The starting design was a 116-residue nanobody, modelled with its binding loops against a helical face of an N1R/p28-like protein from Entomopoxvirinae. Every structure and every effect on binding described here was computed, not measured.

Target: MRIENINEDFTKSDLKYSIITFVSSDFIMCKDTFLMYIKKKYNSIKELKKQKKKSGEVAYINKNNKYIFYIIIADYIENNVNILNILKAICDLKKLIEYLKITDIMSSRLHINNVYKDTKIIYDYFKEIMPDNLNLYLLS

Starting nanobody: QVQLVESGGGLVQPRGSLRLSCAASGFTFSIYFMSWYRQAPGKEREMVSTILQSGTTINYSDSVKGRFTISRDNAKNTVYLHMNSLKPEDTAVYYCNAFYGRNEPWGQGTQVTVSS

Backbone model:
Amino acid sequence: MRIENINEDFTKSDLKYSIITFVSSDFIMCKDTFLMYIKKKYNSIKELKKQKKKSGEVAYINKNNKYIFYIIIADYIENNVNILNILKAICDLKKLIEYLKITDIMSSRLHINNVYKDTKIIYDYFKEIMPDNLNLYLLS
Amino acid sequence: QVQLVESGGGLVQPRGSLRLSCAASGFTFSIYFMSWYRQAPGKEREMVSTILQSGTTINYSDSVKGRFTISRDNAKNTVYLHMNSLKPEDTAVYYCNAFYGRNEPWGQGTQVTVSS
């Protein structure tokens, strides 16, 4: 996969590609500005909760052939993040990306950098297991 | 038939070393990430170390970091745990685990006992 940094604030982006987010299964997002922005723009919490996804899995919604992925890495927002659950959820995302034939995804650099104490391991996981033709665009 | 078989456990003195092996069969080993877990009596099973498919990306729990080394040999369908500077607190049943998609086979475990 290729990872590109885009010099553009996520609040000013047209968000033209499918989006990935990292969340807890309770969908409490109040401490992350990117998550709050995506919540306000797509407002799908009721639909996401109906999917009953747990830590290690991915919930998603389809908005006009654009997918918003919610990579579930903890049961509650206050929980310590288990690296194994991150890896399991990224594997689940890989299967969805391949099934849906997605080639371009985007997220926030600051959001991803706050997922786990060792930021490098998140990017290493993506590079290791995602398809070679997948592009990830990181907004400011 | 999907199978993970651990070996190499035993009784060892404090500050000693052991090498655990986990032989895999019945599935495409190279597409799975592999982990070692352990469970001490009366405690919950905990992750010890994880190694990704290529063997270059590795994570350790804080309790074993610097003392244990995980590795894999995709040609031999085997994952290893080299355990150095063993402590009584490392006494547990050690389990091999594999994960890809929704498939998560486990081994039966091998006992490691650290005593003087």
């Amino acid at each position: 996969m290729r990872i590109e940094n885009i010099n553009e604030d996520f609040t000013k982006s047209d968000l033209k590609y499918s989006i990935i987010t990292f969340v807890s299964s309770d969908f409490i997002m109040c401490k992350d500005t990117f998550l709050m922005y995506i919540k306000k723009k797509y407002n799908s919490i009721k639909e996401l909760k109906k999917q009953k996804k747990k830590s290690g899995e991915v919930a998603y919604i389809n908005k006009n052939n654009k997918y918003i992925f919610y990579i579930i890495i903890a049961d509650y927002i206050e929980n310590n993040v288990n690296i194994l659950n991150i890896l399991k959820a990224i594997c689940d995302l890989k299967k969805l990306i391949e099934y849906l034939k997605i080639t371009d995804i985007m997220s926030s650099r600051l959001h991803i950098n706050n997922v786990y104490k060792d930021t490098k391991i998140i990017y290493d996981y993506f590079k290791e297991i995602m398809p070679d033709n997948l592009n990830l665009y990181l907004l400011s | 038939q999907v199978q993970l078989v651990e070996s190499g456990g035993g009784l060892v003195q404090p500050r000693g070393s052991l090498r655990l092996s986990c032989a895999a069969s019945g599935f495409t080993f190279s597409i799975y990430f592999m982990s070692w877990y352990r469970q001490a009596p009366g405690k919950e099973r905990e992750m010890v170390s994880t190694i990704l498919q290529s063997g270059t990306t590795i994570n350790y729990s804080d309790s074993v970091k610097g003392r244990f080394t995980i590795s894999r040999d995709n040609a031999k369908n085997t994952v290893y745990l080299h355990m150095n500077s063993l402590k009584p607190e490392d006494t547990a049943v050690y389990y091999c685990n594999a994960f890809y998609g929704r498939n998560e086979p486990w081994g039966q475990g091998t006992q490691v006992t650290v005593s003087s």

Residues are numbered sequentially along each chain, not by an antibody scheme. In CDR1, Phe33 lay on the target's Leu84, Leu87 and Cys91, and framework Tyr37 also met Leu84. In CDR2, Leu52 rested against the target's Leu87, Tyr125 and Glu128, Ser54 hydrogen-bonded to Glu128, Thr57 touched Ile121, and Asn59 touched Ile83. In CDR3, Phe99 covered the target's Lys88 and Cys91, Glu104 formed a salt bridge with Lys88, and Arg102 sat near the like-charged Lys53 of the target. Each mutant was built on the incumbent, the best design so far, and compared with it.

The first mutant combined Ser35 to Phe in CDR1 with Leu52 to Phe in CDR2, and was predicted to hurt binding. Ser35 had only grazed the target's Leu84, while Leu52 had nestled against Leu87, Tyr125 and Glu128. With both rings present, the nanobody could not be placed reliably. Crowding is plausible, though this mutant could not show which replacement was responsible.

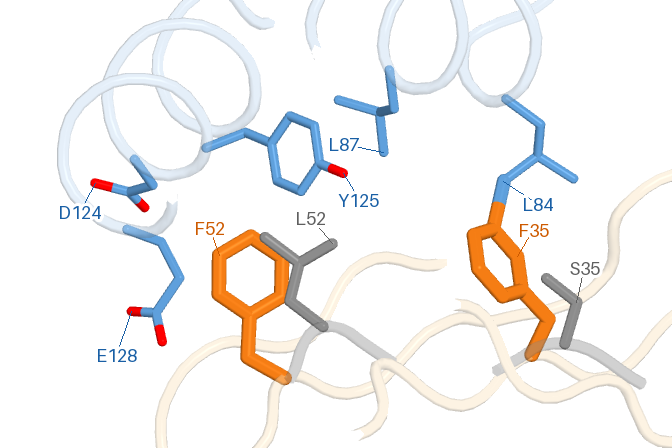
Ser35 to Phe and Leu52 to Phe near the target's Leu84, Leu87, Tyr125 and Glu128, with old side chains gray, new ones orange and target residues blue. Here and below, any dashes link polar atoms that lie close in one sampled model; the discussion ignores those that don't recur across predictions.

With Tyr100 to Asp in CDR3, modelled association was favored over the incumbent. The tyrosine had just brushed the target's Lys94, and the aspartate found no lasting partner. Elsewhere, Phe33 reached the target's Ile129 and Thr57 gained a hydrogen bond to Glu128. The benefit may have been indirect, or a negative charge may have suited this lysine-rich neighborhood. This mutant became the incumbent.

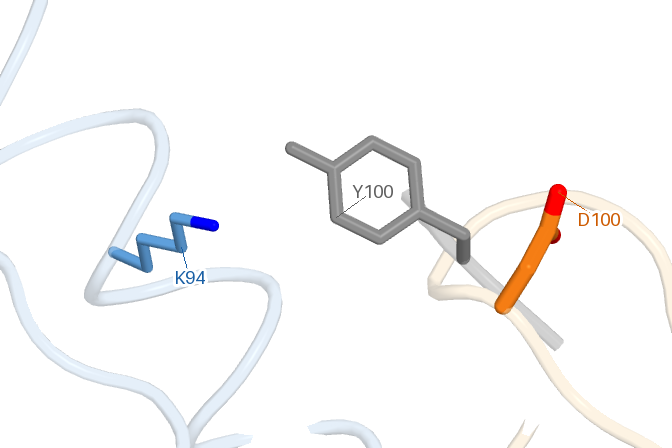
Tyr100 to Asp beside the target's Lys94.

Leu52 to Arg likely lost on binding, by a large computed margin. Leucine's packing against the target's Leu87, Tyr125 and Glu128 gave way to an uncertain pose. A nearby glutamate can make arginine look attractive, but the long, charged side chain probably fitted poorly where a compact hydrophobic one had been.

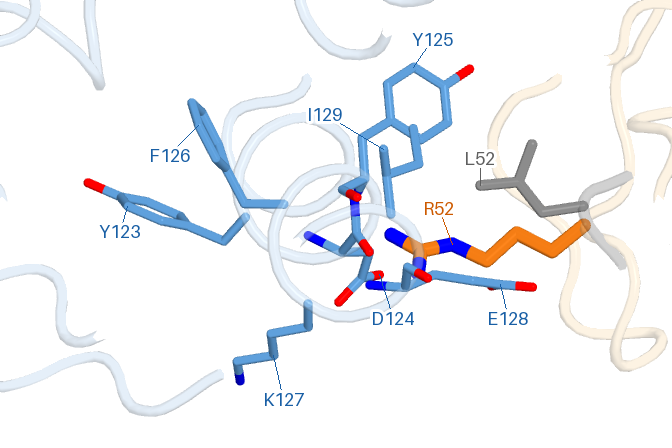
Leu52 to Arg, laid onto the earlier design's pose, among target residues Asp124, Tyr125, Glu128 and Ile129.

Ile58 to Met in CDR2 with Phe99 to Tyr in CDR3 seemed binding-neutral in the prediction. Ile58 had skimmed the target's Ile121, and methionine held no consistent contact. Tyr99 covered the target's Lys88 and Cys91 just as phenylalanine had. Other contacts were traded: Phe33 exchanged the target's Ile129 for Tyr125, and Thr57 lost its bond to Glu128. The incumbent stayed.

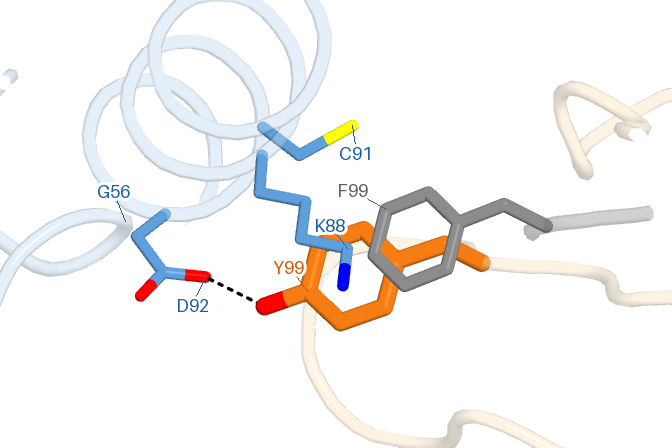
Phe99 to Tyr with the target's Lys88, Cys91 and Asp92.

For the binder carrying Asn59 to Val in CDR2 and Asn97 to Met in CDR3, predicted association was favored over the incumbent. Asn59, by then against the target's Ile121, gave way to a valine against Ile83. Asn97 had lacked a steady partner, whereas methionine lightly touched the target's Lys88. The pose shifted, bringing Phe33 and framework Met47 onto the target's Leu84. Trading polar amides for nonpolar side chains plausibly suited this hydrophobic patch, although their separate shares were unclear. Both replacements were carried forward.

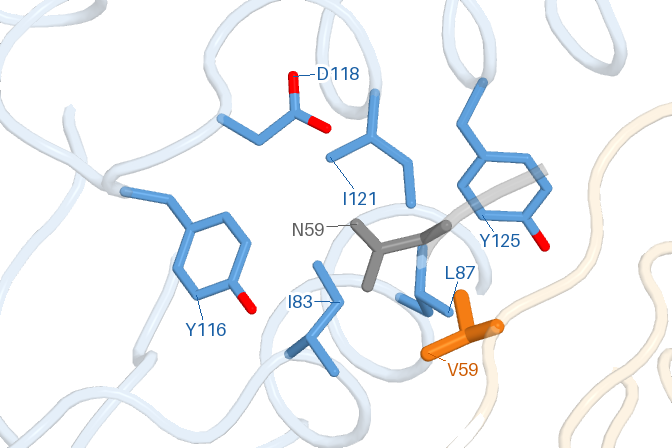
Asn59 to Val near the target's Ile83, Leu87 and Ile121.

Gln53 to Lys in CDR2 together with Phe99 to Tyr likely won on binding in the model. The binder's new Lys53 kept a backbone hydrogen bond to the target's Glu128 but gave up glutamine's bond to Tyr125. The ring at 99 stayed on the target's Lys88 and Cys91. The pose moved again: Tyr32 of CDR1 settled onto the target's Cys91, Tyr125 and Ile129, while Tyr37 and Met47 left Leu84. This reseating may explain the gain, which could not be credited to either replacement alone. The mutant became the incumbent.

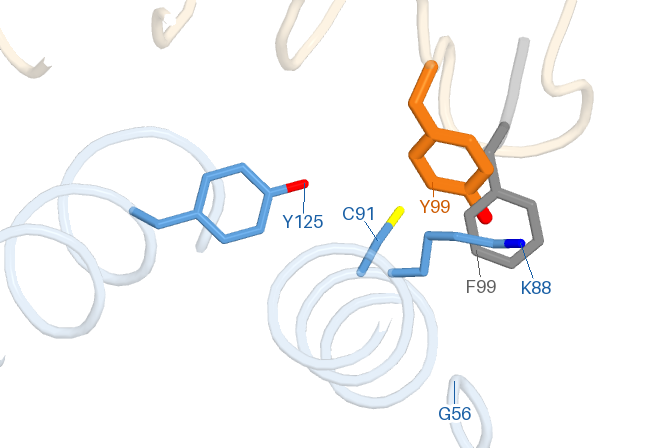
Phe99 to Tyr with the target's Lys88, Cys91 and Tyr125.

Tyr99 to Arg was predicted to hurt binding badly. The ring had lain across the target's Lys88 and Cys91, and with arginine no dependable pose emerged. A flat aromatic face can pack along a lysine's hydrocarbon stem; arginine presumably sacrificed that fit while bringing like charges together.

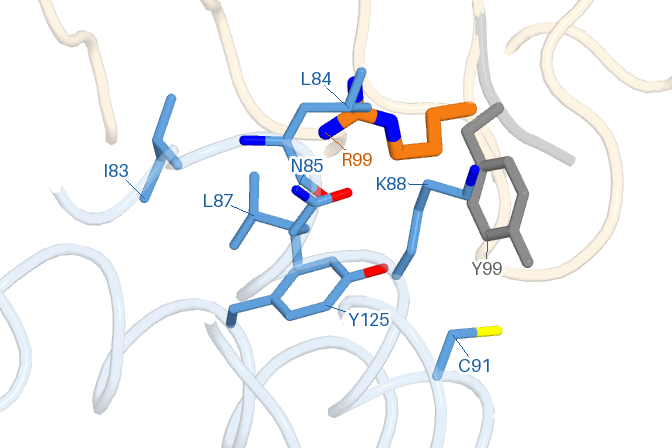
Tyr99 to Arg, laid onto the earlier design's pose, near the target's Leu84, Lys88 and Cys91.

With Arg102 to Gln in CDR3, computed association was strongly disfavored relative to the incumbent. Both side chains only grazed the target's Lys95, so the local contacts did not explain the drop. Farther away, Tyr32 lost its hold on the target's Cys91, Tyr125 and Ile129, and Phe33 took over Cys91 and Ile129.

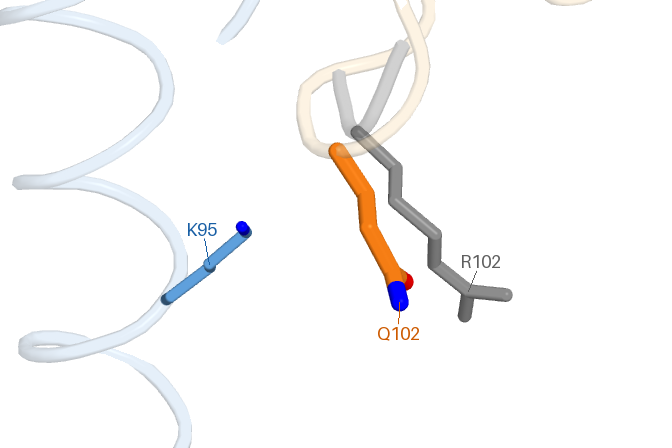
Arg102 to Gln beside the target's Lys95.

Phe33 to Ile in CDR1 with Val59 to Pro in CDR2 likely lost heavily on predicted binding. Phe33 had spanned the target's Leu84, Leu87 and Tyr125, and Val59 now rested on Ile121; the mutant had no trustworthy placement. Isoleucine offers less surface than a ring, and proline constrains the backbone and removes its hydrogen-bond donor, so either could have done the damage.

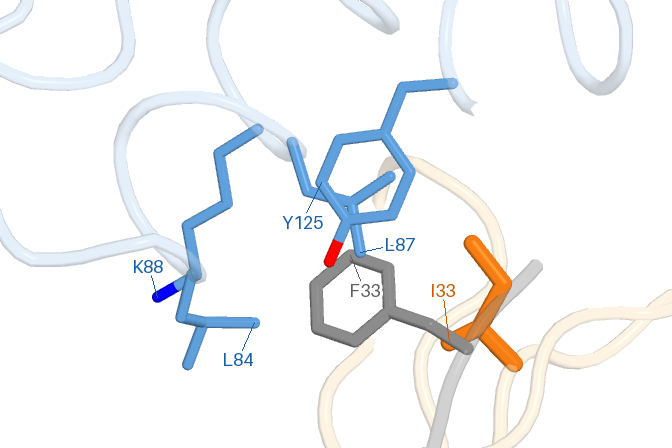
Phe33 to Ile near the target's Leu84, Leu87, Lys88 and Tyr125.

Arg102 to Tyr seemed to leave modelled binding about unchanged. Tyrosine packed against the target's Lys95, which arginine had scarcely reached, and the binder's Lys53 engaged Glu128 more closely. Tyr32 lost the same contacts as in the glutamine mutant, so losing them was not always costly; the new contacts may have compensated. The incumbent was retained.

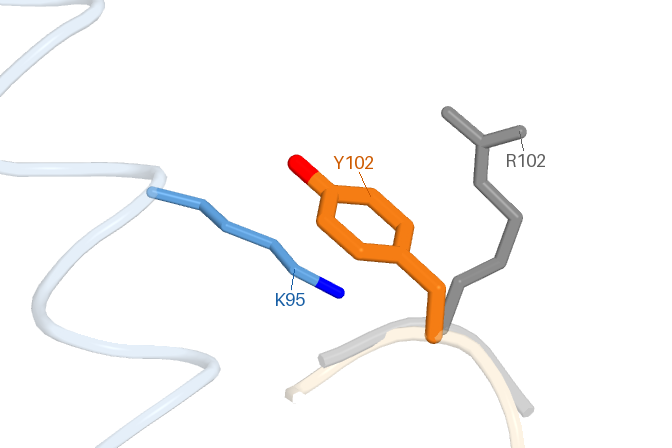
Arg102 to Tyr beside the target's Lys95.

For the binder carrying Tyr99 to Asp, predicted association was heavily disfavored. The ring's packing on the target's Lys88 and Cys91 was replaced by no clear binding mode. Aspartate complements lysine in charge, yet it fared poorly, as arginine had. This suggested that the site needed a broad packing surface more than a charge of either sign.

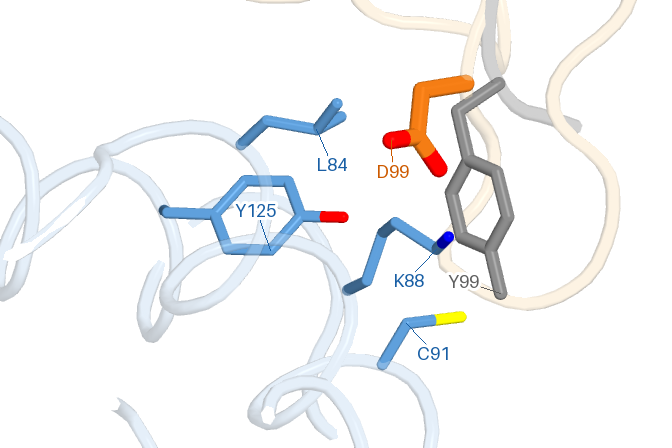
Tyr99 to Asp, laid onto the earlier design's pose, near the target's Leu84, Lys88, Cys91 and Tyr125.

Against the incumbent, Ile58 to Tyr with Tyr99 to Asp likely lost on binding by a wide computed margin. Ile58 had only skirted the target's Asp118, Tyr99 had covered Lys88 and Cys91, and the mutant's pose was again unresolved. Asp99 alone had done similar harm, so all that could be said of Tyr58 was that it offered no rescue.

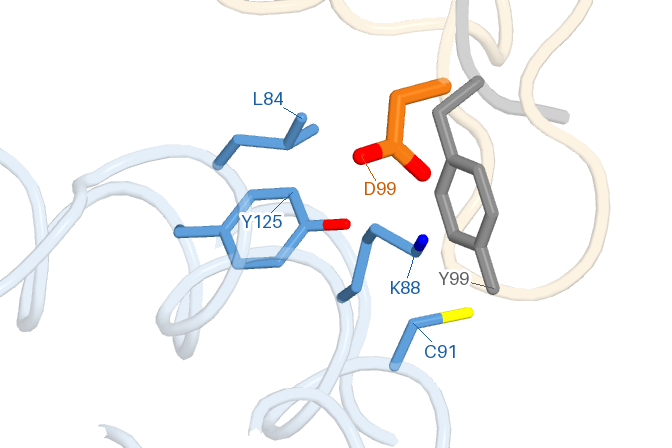
Tyr99 to Asp, laid onto the earlier design's pose, with the target's Lys88 and Cys91 and neighboring Leu84 and Tyr125.

Leu52 to Phe on its own was predicted to weaken binding sharply. In the incumbent, leucine fitted among the target's Ile121, Asp124, Tyr125 and Glu128. Phenylalanine kept only Tyr125 and Glu128, the pose shifted, and Tyr32 came away from the target. Both side chains are hydrophobic, so size and shape probably mattered here.

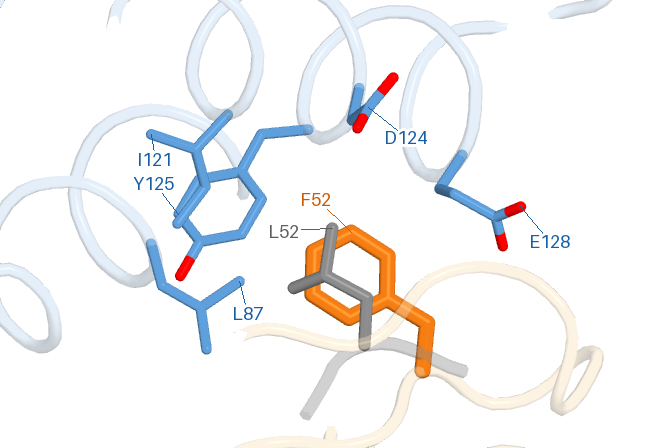
Leu52 to Phe among the target's Ile121, Asp124, Tyr125 and Glu128.

With the reversion Met97 to Asn, modelled association was strongly disfavored. In the incumbent's pose methionine leaned on the target's Leu84, whereas asparagine made no stable contact. The nanobody shifted and Tyr32 lost its packing. This single replacement showed that Met97 mattered in this background, probably by supplying nonpolar reach toward Leu84.

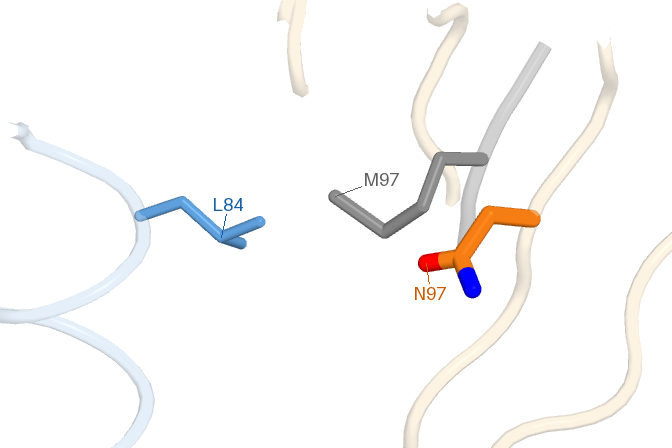
Met97 to Asn beside the target's Leu84.

Leu52 to Phe with Tyr99 to Phe likely lost on binding, and the predicted deficit was large. Phe52 retained the target's Ile121, Asp124 and Tyr125 but not Glu128. Phe99 stayed on Lys88 but exchanged Cys91 for Leu84 and Leu87, and Tyr32 again disengaged. Since Phe52 alone had been costly, the result said little about the tyrosine hydroxyl at 99.

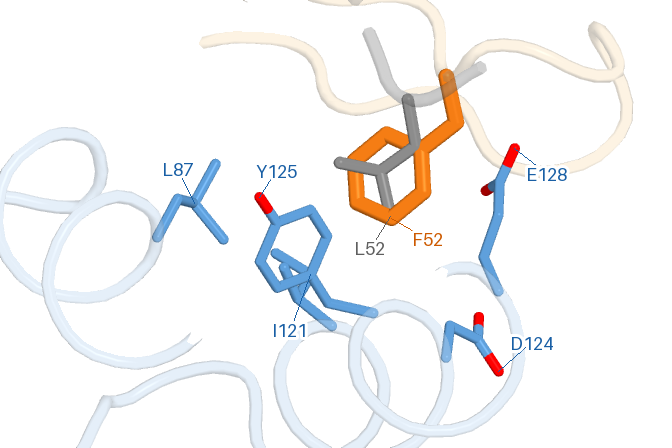
Leu52 to Phe near the target's Leu87, Ile121, Asp124, Tyr125 and Glu128.

The best design overall thus carried Gln53 to Lys, Asn59 to Val, Asn97 to Met, Phe99 to Tyr and Tyr100 to Asp. It was predicted to bind far better than the start, with a confidently modelled interface.

Final nanobody: QVQLVESGGGLVQPRGSLRLSCAASGFTFSIYFMSWYRQAPGKEREMVSTILKSGTTIVYSDSVKGRFTISRDNAKNTVYLHMNSLKPEDTAVYYCMAYDGRNEPWGQGTQVTVSS

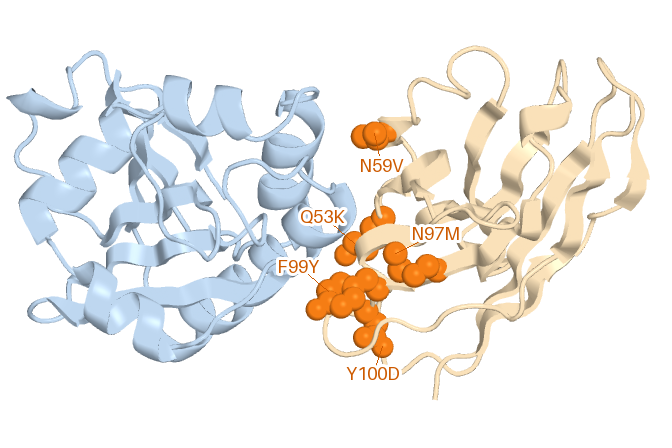
The final complex, with the target pale blue, the binder pale orange and side chains that differ from the start as orange spheres.

The predictions favored covering the target's hydrophobic helical face with well-fitted nonpolar side chains: leucine at binder position 52 between Ile121 and Tyr125, methionine at 97 against Leu84, and an aromatic ring at 99 across Lys88 and Cys91. The binder's Tyr32, Phe33, Met47 and Val59 completed that surface, though none was tested alone. Polar contacts lined the rim, with binder residues 53 and 54 hydrogen-bonded to Glu128, Thr57 to Asp124 and the Gly101 backbone to Lys95, while Asp62 and Glu104 paired with the target's Lys117 and Lys88. Aspartate was preferred to tyrosine at 100, and arginine or tyrosine served at 102. The predictions argued against phenylalanine or arginine at 52, asparagine at 97, either charge at 99, and glutamine at 102.